A nanobody against Alistipes thioredoxin, edit by edit

The nanobody covered the surface around the Trp-Cys-Gly-Pro-Cys motif, the well-known redox site of thioredoxins. In this Alistipes thioredoxin, the patch consisted of the motif's tryptophan, the helix beginning just after it, and a neighboring loop with accessible backbone. All structures and binding effects described here came from computation, and none was tested by experiment.

Target sequence: MKDFDKIIWRDAVTLADFFATWCGPCQAMVPVIDRFQTEMNGRADVYRIDVDDPDMLEIVRRYNISSVPTLVIFRRGEVLWRRSGLIGYRELREAFDTIEQREHAVHH

Starting nanobody sequence: QVQLVESGGALVQPGGSLRLSCAASGFTLSDYATRWYRQAPGKEREWVAGMSASGRFKSYEDSVKGRFTISRDDARNTVYLQMNSLKPEDTAVYYCNVDIDREYWGQGTQVTVSS

Residues are numbered sequentially along each chain, not by an antibody scheme. At the start, the binder's Ala33 and Arg35 in CDR1 and Ser52, Phe57 and Ser59 in CDR2 all lay against target Trp22. Framework residue Trp47 hydrogen-bonded to the backbone of Trp22 and rested on target Cys23, Gly24 and Pro25. Each step edited the binder and was compared with the reference, meaning the best design up to that point.

The first step was Arg56Asn in CDR2, where the arginine sat close to the like charge of target Arg61. The edit was expected to hurt binding. The variant could not be placed reliably on the target, so its contacts were unknown. Removing a repulsion would ordinarily seem helpful, and the old contacts did not explain the loss.

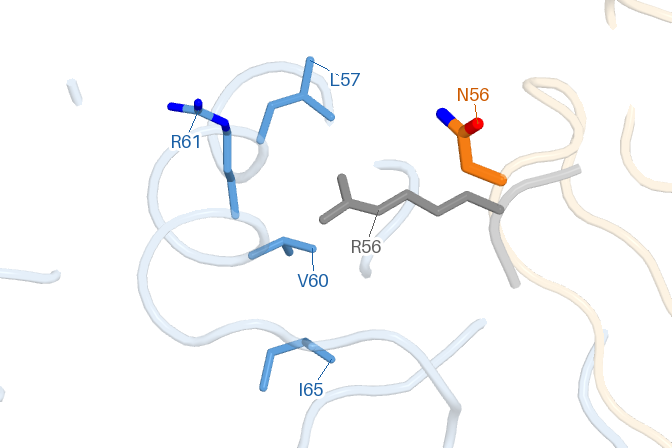
Arg56Asn near target Leu57, Val60, Arg61 and Ile65, with the old side chain in gray, the new one in orange and target residues in blue. Each close-up shows one of several predicted models, with close polar atoms joined by dashes; the text follows the consensus of the predictions, so the two can differ.

Step 2 combined Ala33Leu/Arg35Phe/Phe57Leu/Ser59Glu. All the old residues touched target Trp22. Phe57 also reached target Val51, Val60, Ile65, Ser66 and Ser67, while Ser59 hydrogen-bonded to the backbone of target Val68. This variant ranked far lower and had no dependable binding mode. Larger side chains at 33 and 59 may have crowded the tryptophan, but no single edit could be blamed.

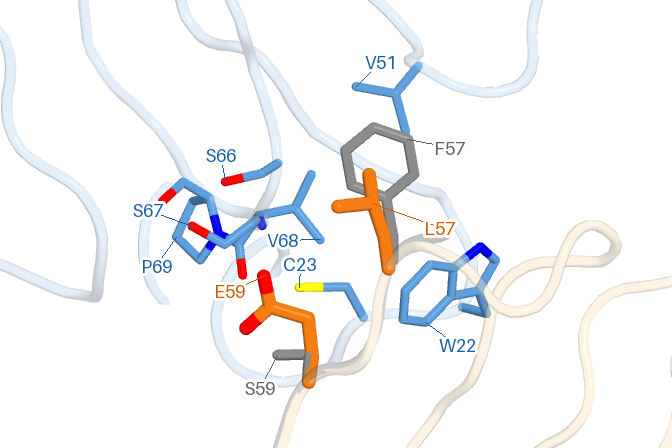
Phe57Leu/Ser59Glu, with the variant laid onto the earlier pose, near target Trp22, Val51 and Ser66 to Pro69.

Step 3 made Lys58Tyr in CDR2, at a residue that only grazed target Trp22. It was predicted to improve binding and became the reference. The backbone of Tyr58 formed hydrogen bonds with the backbones of target Ser66 and Val68. Nearby, binder Ser59 gained side contact with Val68, while Phe57 lost its contact with Ser67. Since the new bonds used main-chain atoms, tyrosine probably acted indirectly, perhaps by favoring an extended CDR2 that could pair with the target loop.

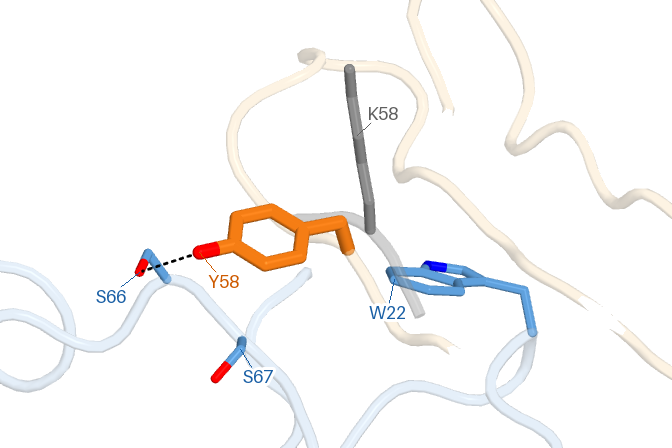
Lys58Tyr beside target Trp22, Ser66 and Ser67.

Step 4 introduced Arg35Ile/Arg56Ile/Tyr58Ser/Ser59Met. Arg35 lay against target Trp22, and Arg56 now brushed target Leu57 and Ser66. Tyr58 made the backbone pairing, and Ser59 touched target Trp22, Cys23 and Val68 while bonding to the last of these. The set was computed to be strongly unfavorable, with no trustworthy placement. Changing both neighbors that bonded to the target loop was a plausible cause, though the edits were not separated.

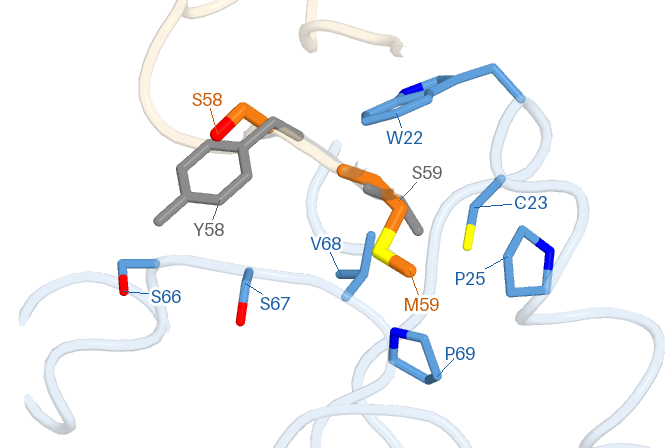
Tyr58Ser/Ser59Met near target Trp22, Cys23, Pro25 and Ser66 to Pro69.

In step 5, Arg56Thr alone replaced the arginine that skimmed target Leu57 and Ser66. It was predicted to impair binding severely, and the complex became uncertain. Such light contacts could hardly account for so large an effect. As with asparagine, the cause might have lain in the shape of CDR2 itself.

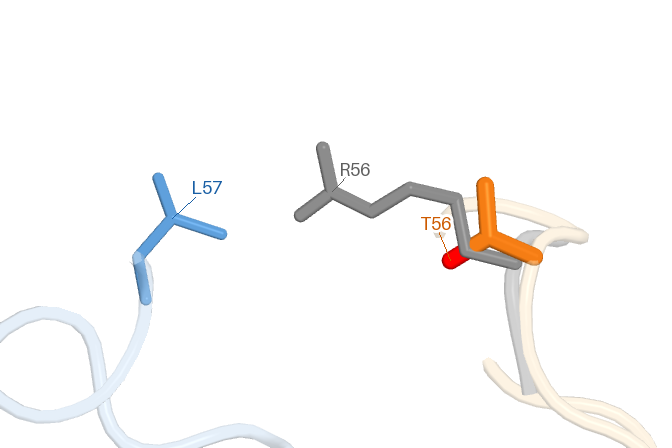
Arg56Thr near target Leu57.

Step 6, Ser52Tyr, changed a small CDR2 residue lying directly against target Trp22. The design ranked far lower, and no convincing pose emerged. Aromatic rings can stack well with tryptophan, but they need room, and a position where serine already reached the target probably had little to spare.

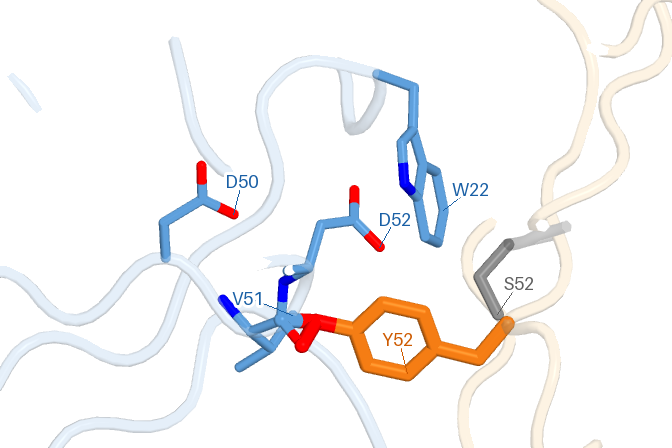
Ser52Tyr near target Trp22, Asp50, Val51 and Asp52.

Step 7 joined Leu29Phe/Tyr58Lys/Asp99Glu/Glu103Asp. Leu29 in CDR1 and Asp99 and Glu103 in CDR3 had no consistent contact with the target, whereas Tyr58 paired with target Ser66 and Val68. Together the edits were expected to hurt binding greatly, and the binder's position was left unresolved. Reversing step 3 may have contributed, but the other edits could also have altered the loops from outside the interface.

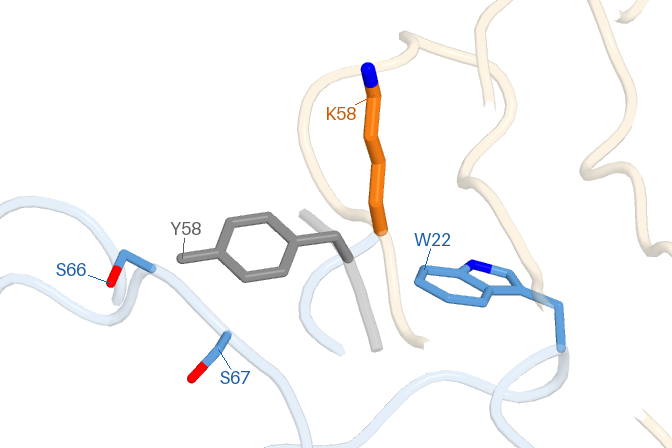
Tyr58Lys beside target Trp22, Ser66 and Ser67.

Step 8 tried Arg56Ser, again at the residue in faint contact with target Leu57 and Ser66. The change was computed to be highly unfavorable and gave no reliable complex. Asparagine, threonine and serine had now all fared poorly, suggesting that a short polar side chain was inadequate here, for reasons the contacts did not reveal.

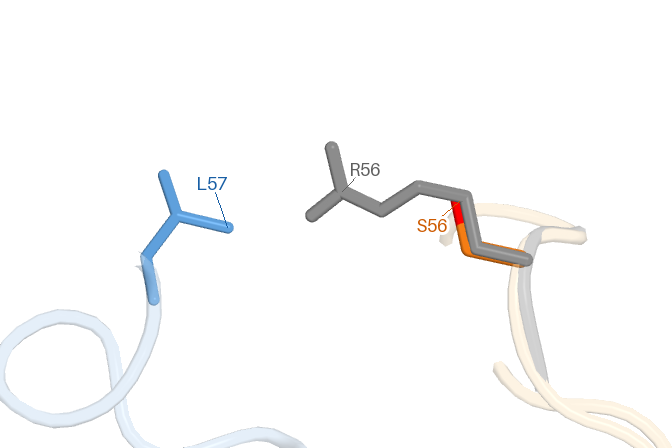
Arg56Ser near target Leu57.

Step 9 was Ser59Pro. The serine nestled among target Trp22, Cys23 and Val68 and hydrogen-bonded to the Val68 backbone. Proline was predicted to impair binding sharply, with no credible pose remaining. It has neither a hydroxyl nor a backbone NH, and it restricts the chain, so it probably could not preserve the bond or the neighboring pairing.

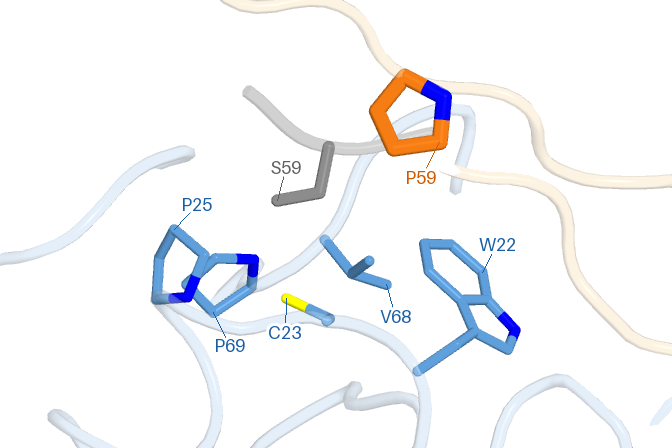
Ser59Pro among target Trp22, Cys23, Pro25, Val68 and Pro69.

Step 10 made Arg56His, replacing the arginine's marginal contacts with target Leu57 and Ser66. The variant ranked about level with the reference, which was retained. Histidine just reached Ser66. Because it is usually mostly neutral, a full positive charge seemed unnecessary. Its greater size relative to asparagine, threonine and serine may have mattered, though that remained a guess.

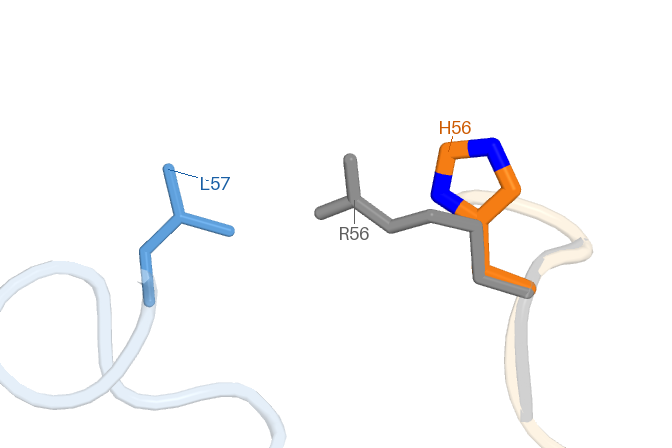
Arg56His near target Leu57.

Step 11, Gly50Phe, altered a CDR2 glycine at the fringe of target Trp22. This edit was expected to hurt binding. The nanobody adopted a different pose, with Phe50 against target Thr98 and Gln101, away from the original patch. The likely explanation was that glycine left space for Trp22 which a ring would fill. The new contacts therefore signaled a displaced binder.

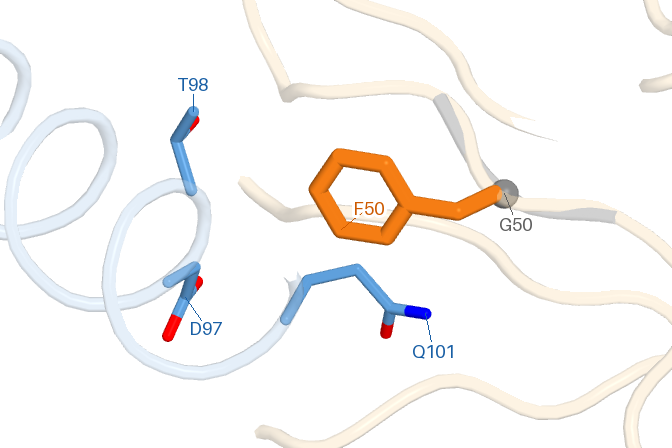
Gly50Phe near target Asp97, Thr98 and Gln101, with the old binder laid onto the new pose.

Step 12 was Tyr58Leu, at the residue whose backbone bonded to target Ser66 and Val68. It ranked far below the reference. Leucine kept only glancing contacts with target Trp22, Ser66, Ser67 and Val68, and the backbone bonds disappeared. Hydrophobicity alone was apparently insufficient, and the loss of pairing was the likeliest reason.

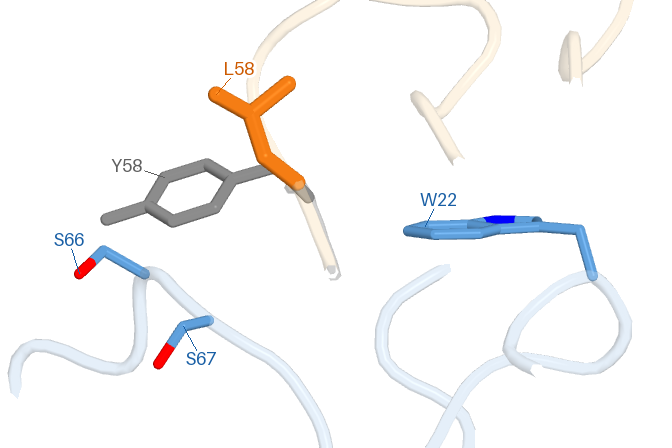
Tyr58Leu beside target Trp22, Ser66 and Ser67.

Step 13 introduced Met51Val in CDR2, where methionine made only slight contact with target Trp22. The edit was computed to be favorable and was carried forward alongside Tyr58. Valine touched Trp22 just as lightly, so contacts did not explain the gain. Beta-branched residues favor extended backbones, and valine may have steadied this part of CDR2.

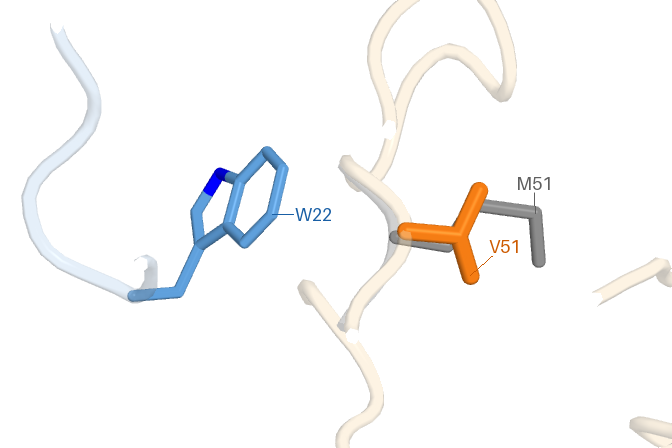
Met51Val near target Trp22.

In step 14, Ser59Arg replaced the serine that fitted against target Trp22 and Cys23 and bonded to the Val68 backbone. It was expected to hurt binding badly, and no pose could be trusted. Arginine can donate hydrogen bonds, but it was probably too long for this recess and brought charge into largely nonpolar surroundings. The proline result, and less directly the sets containing glutamate and methionine, also pointed to a need for something small and able to hydrogen-bond.

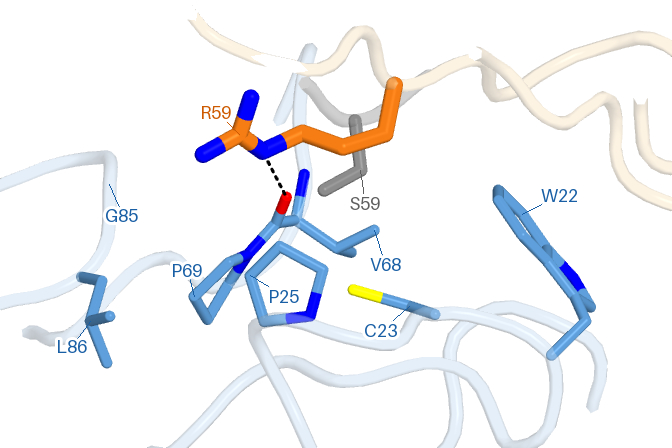
Ser59Arg among target Trp22, Cys23, Pro25, Val68, Pro69, Gly85 and Leu86.

Step 15 combined Ala33Pro/Arg35Val/Ser52Gly/Phe57Ile. Each old residue lay against target Trp22, and Phe57 also met target Val51, Val60, Ile65 and Ser66. The combination was predicted to improve binding and became the reference. Pro33 stayed against Trp22, while Val35 and Gly52 only brushed it. Ile57 kept target Trp22, Val51 and Ser66, gave up Val60 and Ile65, and gained Ser67 and Val68. Binder Tyr58 lost its packing against Ser66 and Ser67 but kept its backbone bonds. Mostly smaller side chains, and one less charge, may have let the tryptophan settle more comfortably, although no edit could be credited individually.

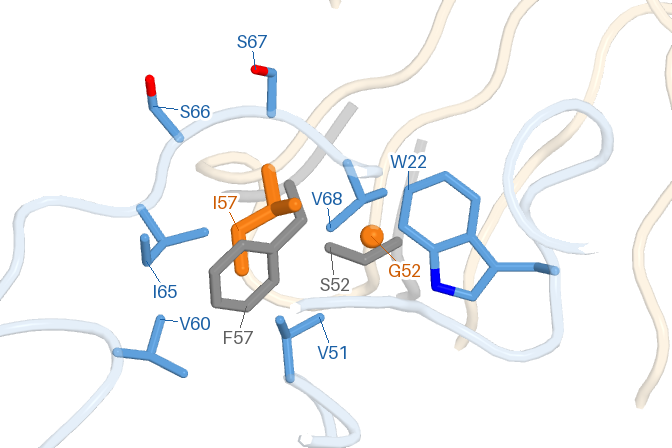
Phe57Ile/Ser52Gly near target Trp22, Val51, Val60 and Ile65 to Val68.

Step 16 made Tyr58Lys on its own, at the residue still paired with target Ser66 and Val68. It was predicted to leave binding essentially unchanged, so tyrosine stayed. Lysine now made the same backbone bonds, which it had not done in the starting design. The intervening edits may have held CDR2 in place without tyrosine's help. Across these variants, the outcome followed the pairing more closely than the identity of the side chain.

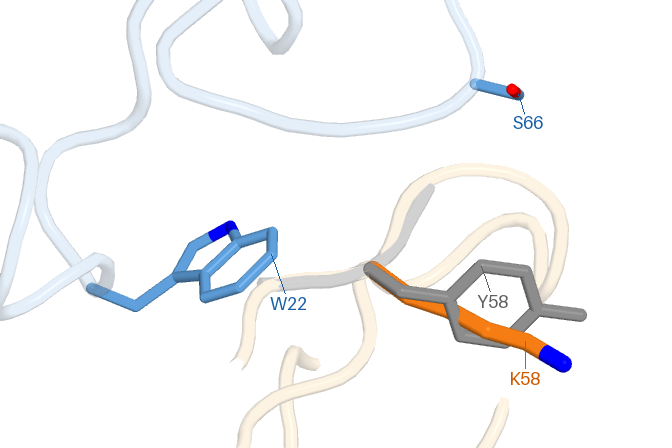
Tyr58Lys beside target Trp22 and Ser66.

Step 17 was Gly50Glu, at the glycine lightly touching target Trp22. The variant ranked far lower and lacked a well-defined placement. Like phenylalanine, glutamate probably intruded on space the tryptophan needed, with the possible added cost of burying a charge.

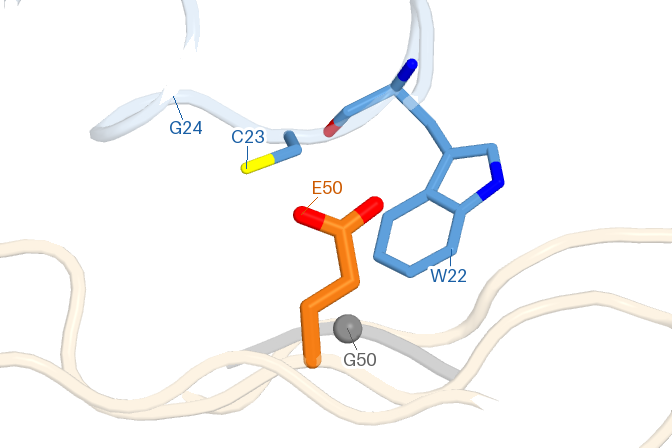
Gly50Glu near target Trp22, Cys23 and Gly24.

The best design overall was that of step 15, carrying Ala33Pro/Arg35Val/Met51Val/Ser52Gly/Phe57Ile/Lys58Tyr. It ranked far higher than the starting nanobody, and its interface was predicted with confidence.

Final nanobody sequence: QVQLVESGGALVQPGGSLRLSCAASGFTLSDYPTVWYRQAPGKEREWVAGVGASGRIYSYEDSVKGRFTISRDDARNTVYLQMNSLKPEDTAVYYCNVDIDREYWGQGTQVTVSS

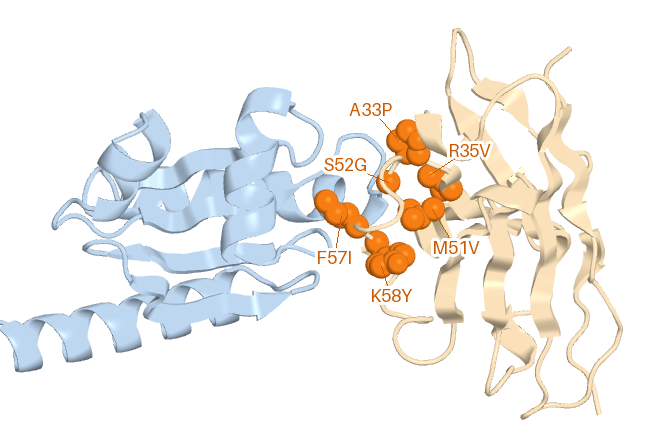
The whole final complex, with the target in pale blue, the binder in pale orange and side chains that differ from the start as orange spheres.

The predictions favored a binder that enclosed target Trp22 while pairing with the backbone of target Ser66 and Val68. Binder positions 33, 47, 57, 58 and 59 carried that interface. Trp47, which was never varied, covered target Cys23 to Pro25 and bonded to the Trp22 backbone. Compact nonpolar residues, Pro33 and Ile57 together with Val35, suited the tryptophan's surroundings, though they were assessed only as a group with Gly52. Position 58 needed a residue that preserved the backbone pairing, which tyrosine did and lysine did only in the later design. Position 59 favored small, hydrogen-bonding serine.

Around that core, the predictions favored glycine at 50, valine at 51, a very small residue at 52, and arginine or histidine at 56. They argued against bulk at 50 and 52, short polar residues at 56, leucine at 58, and proline or long side chains at 59. Above all, they favored leaving room for Trp22 and keeping CDR2 aligned with the target loop.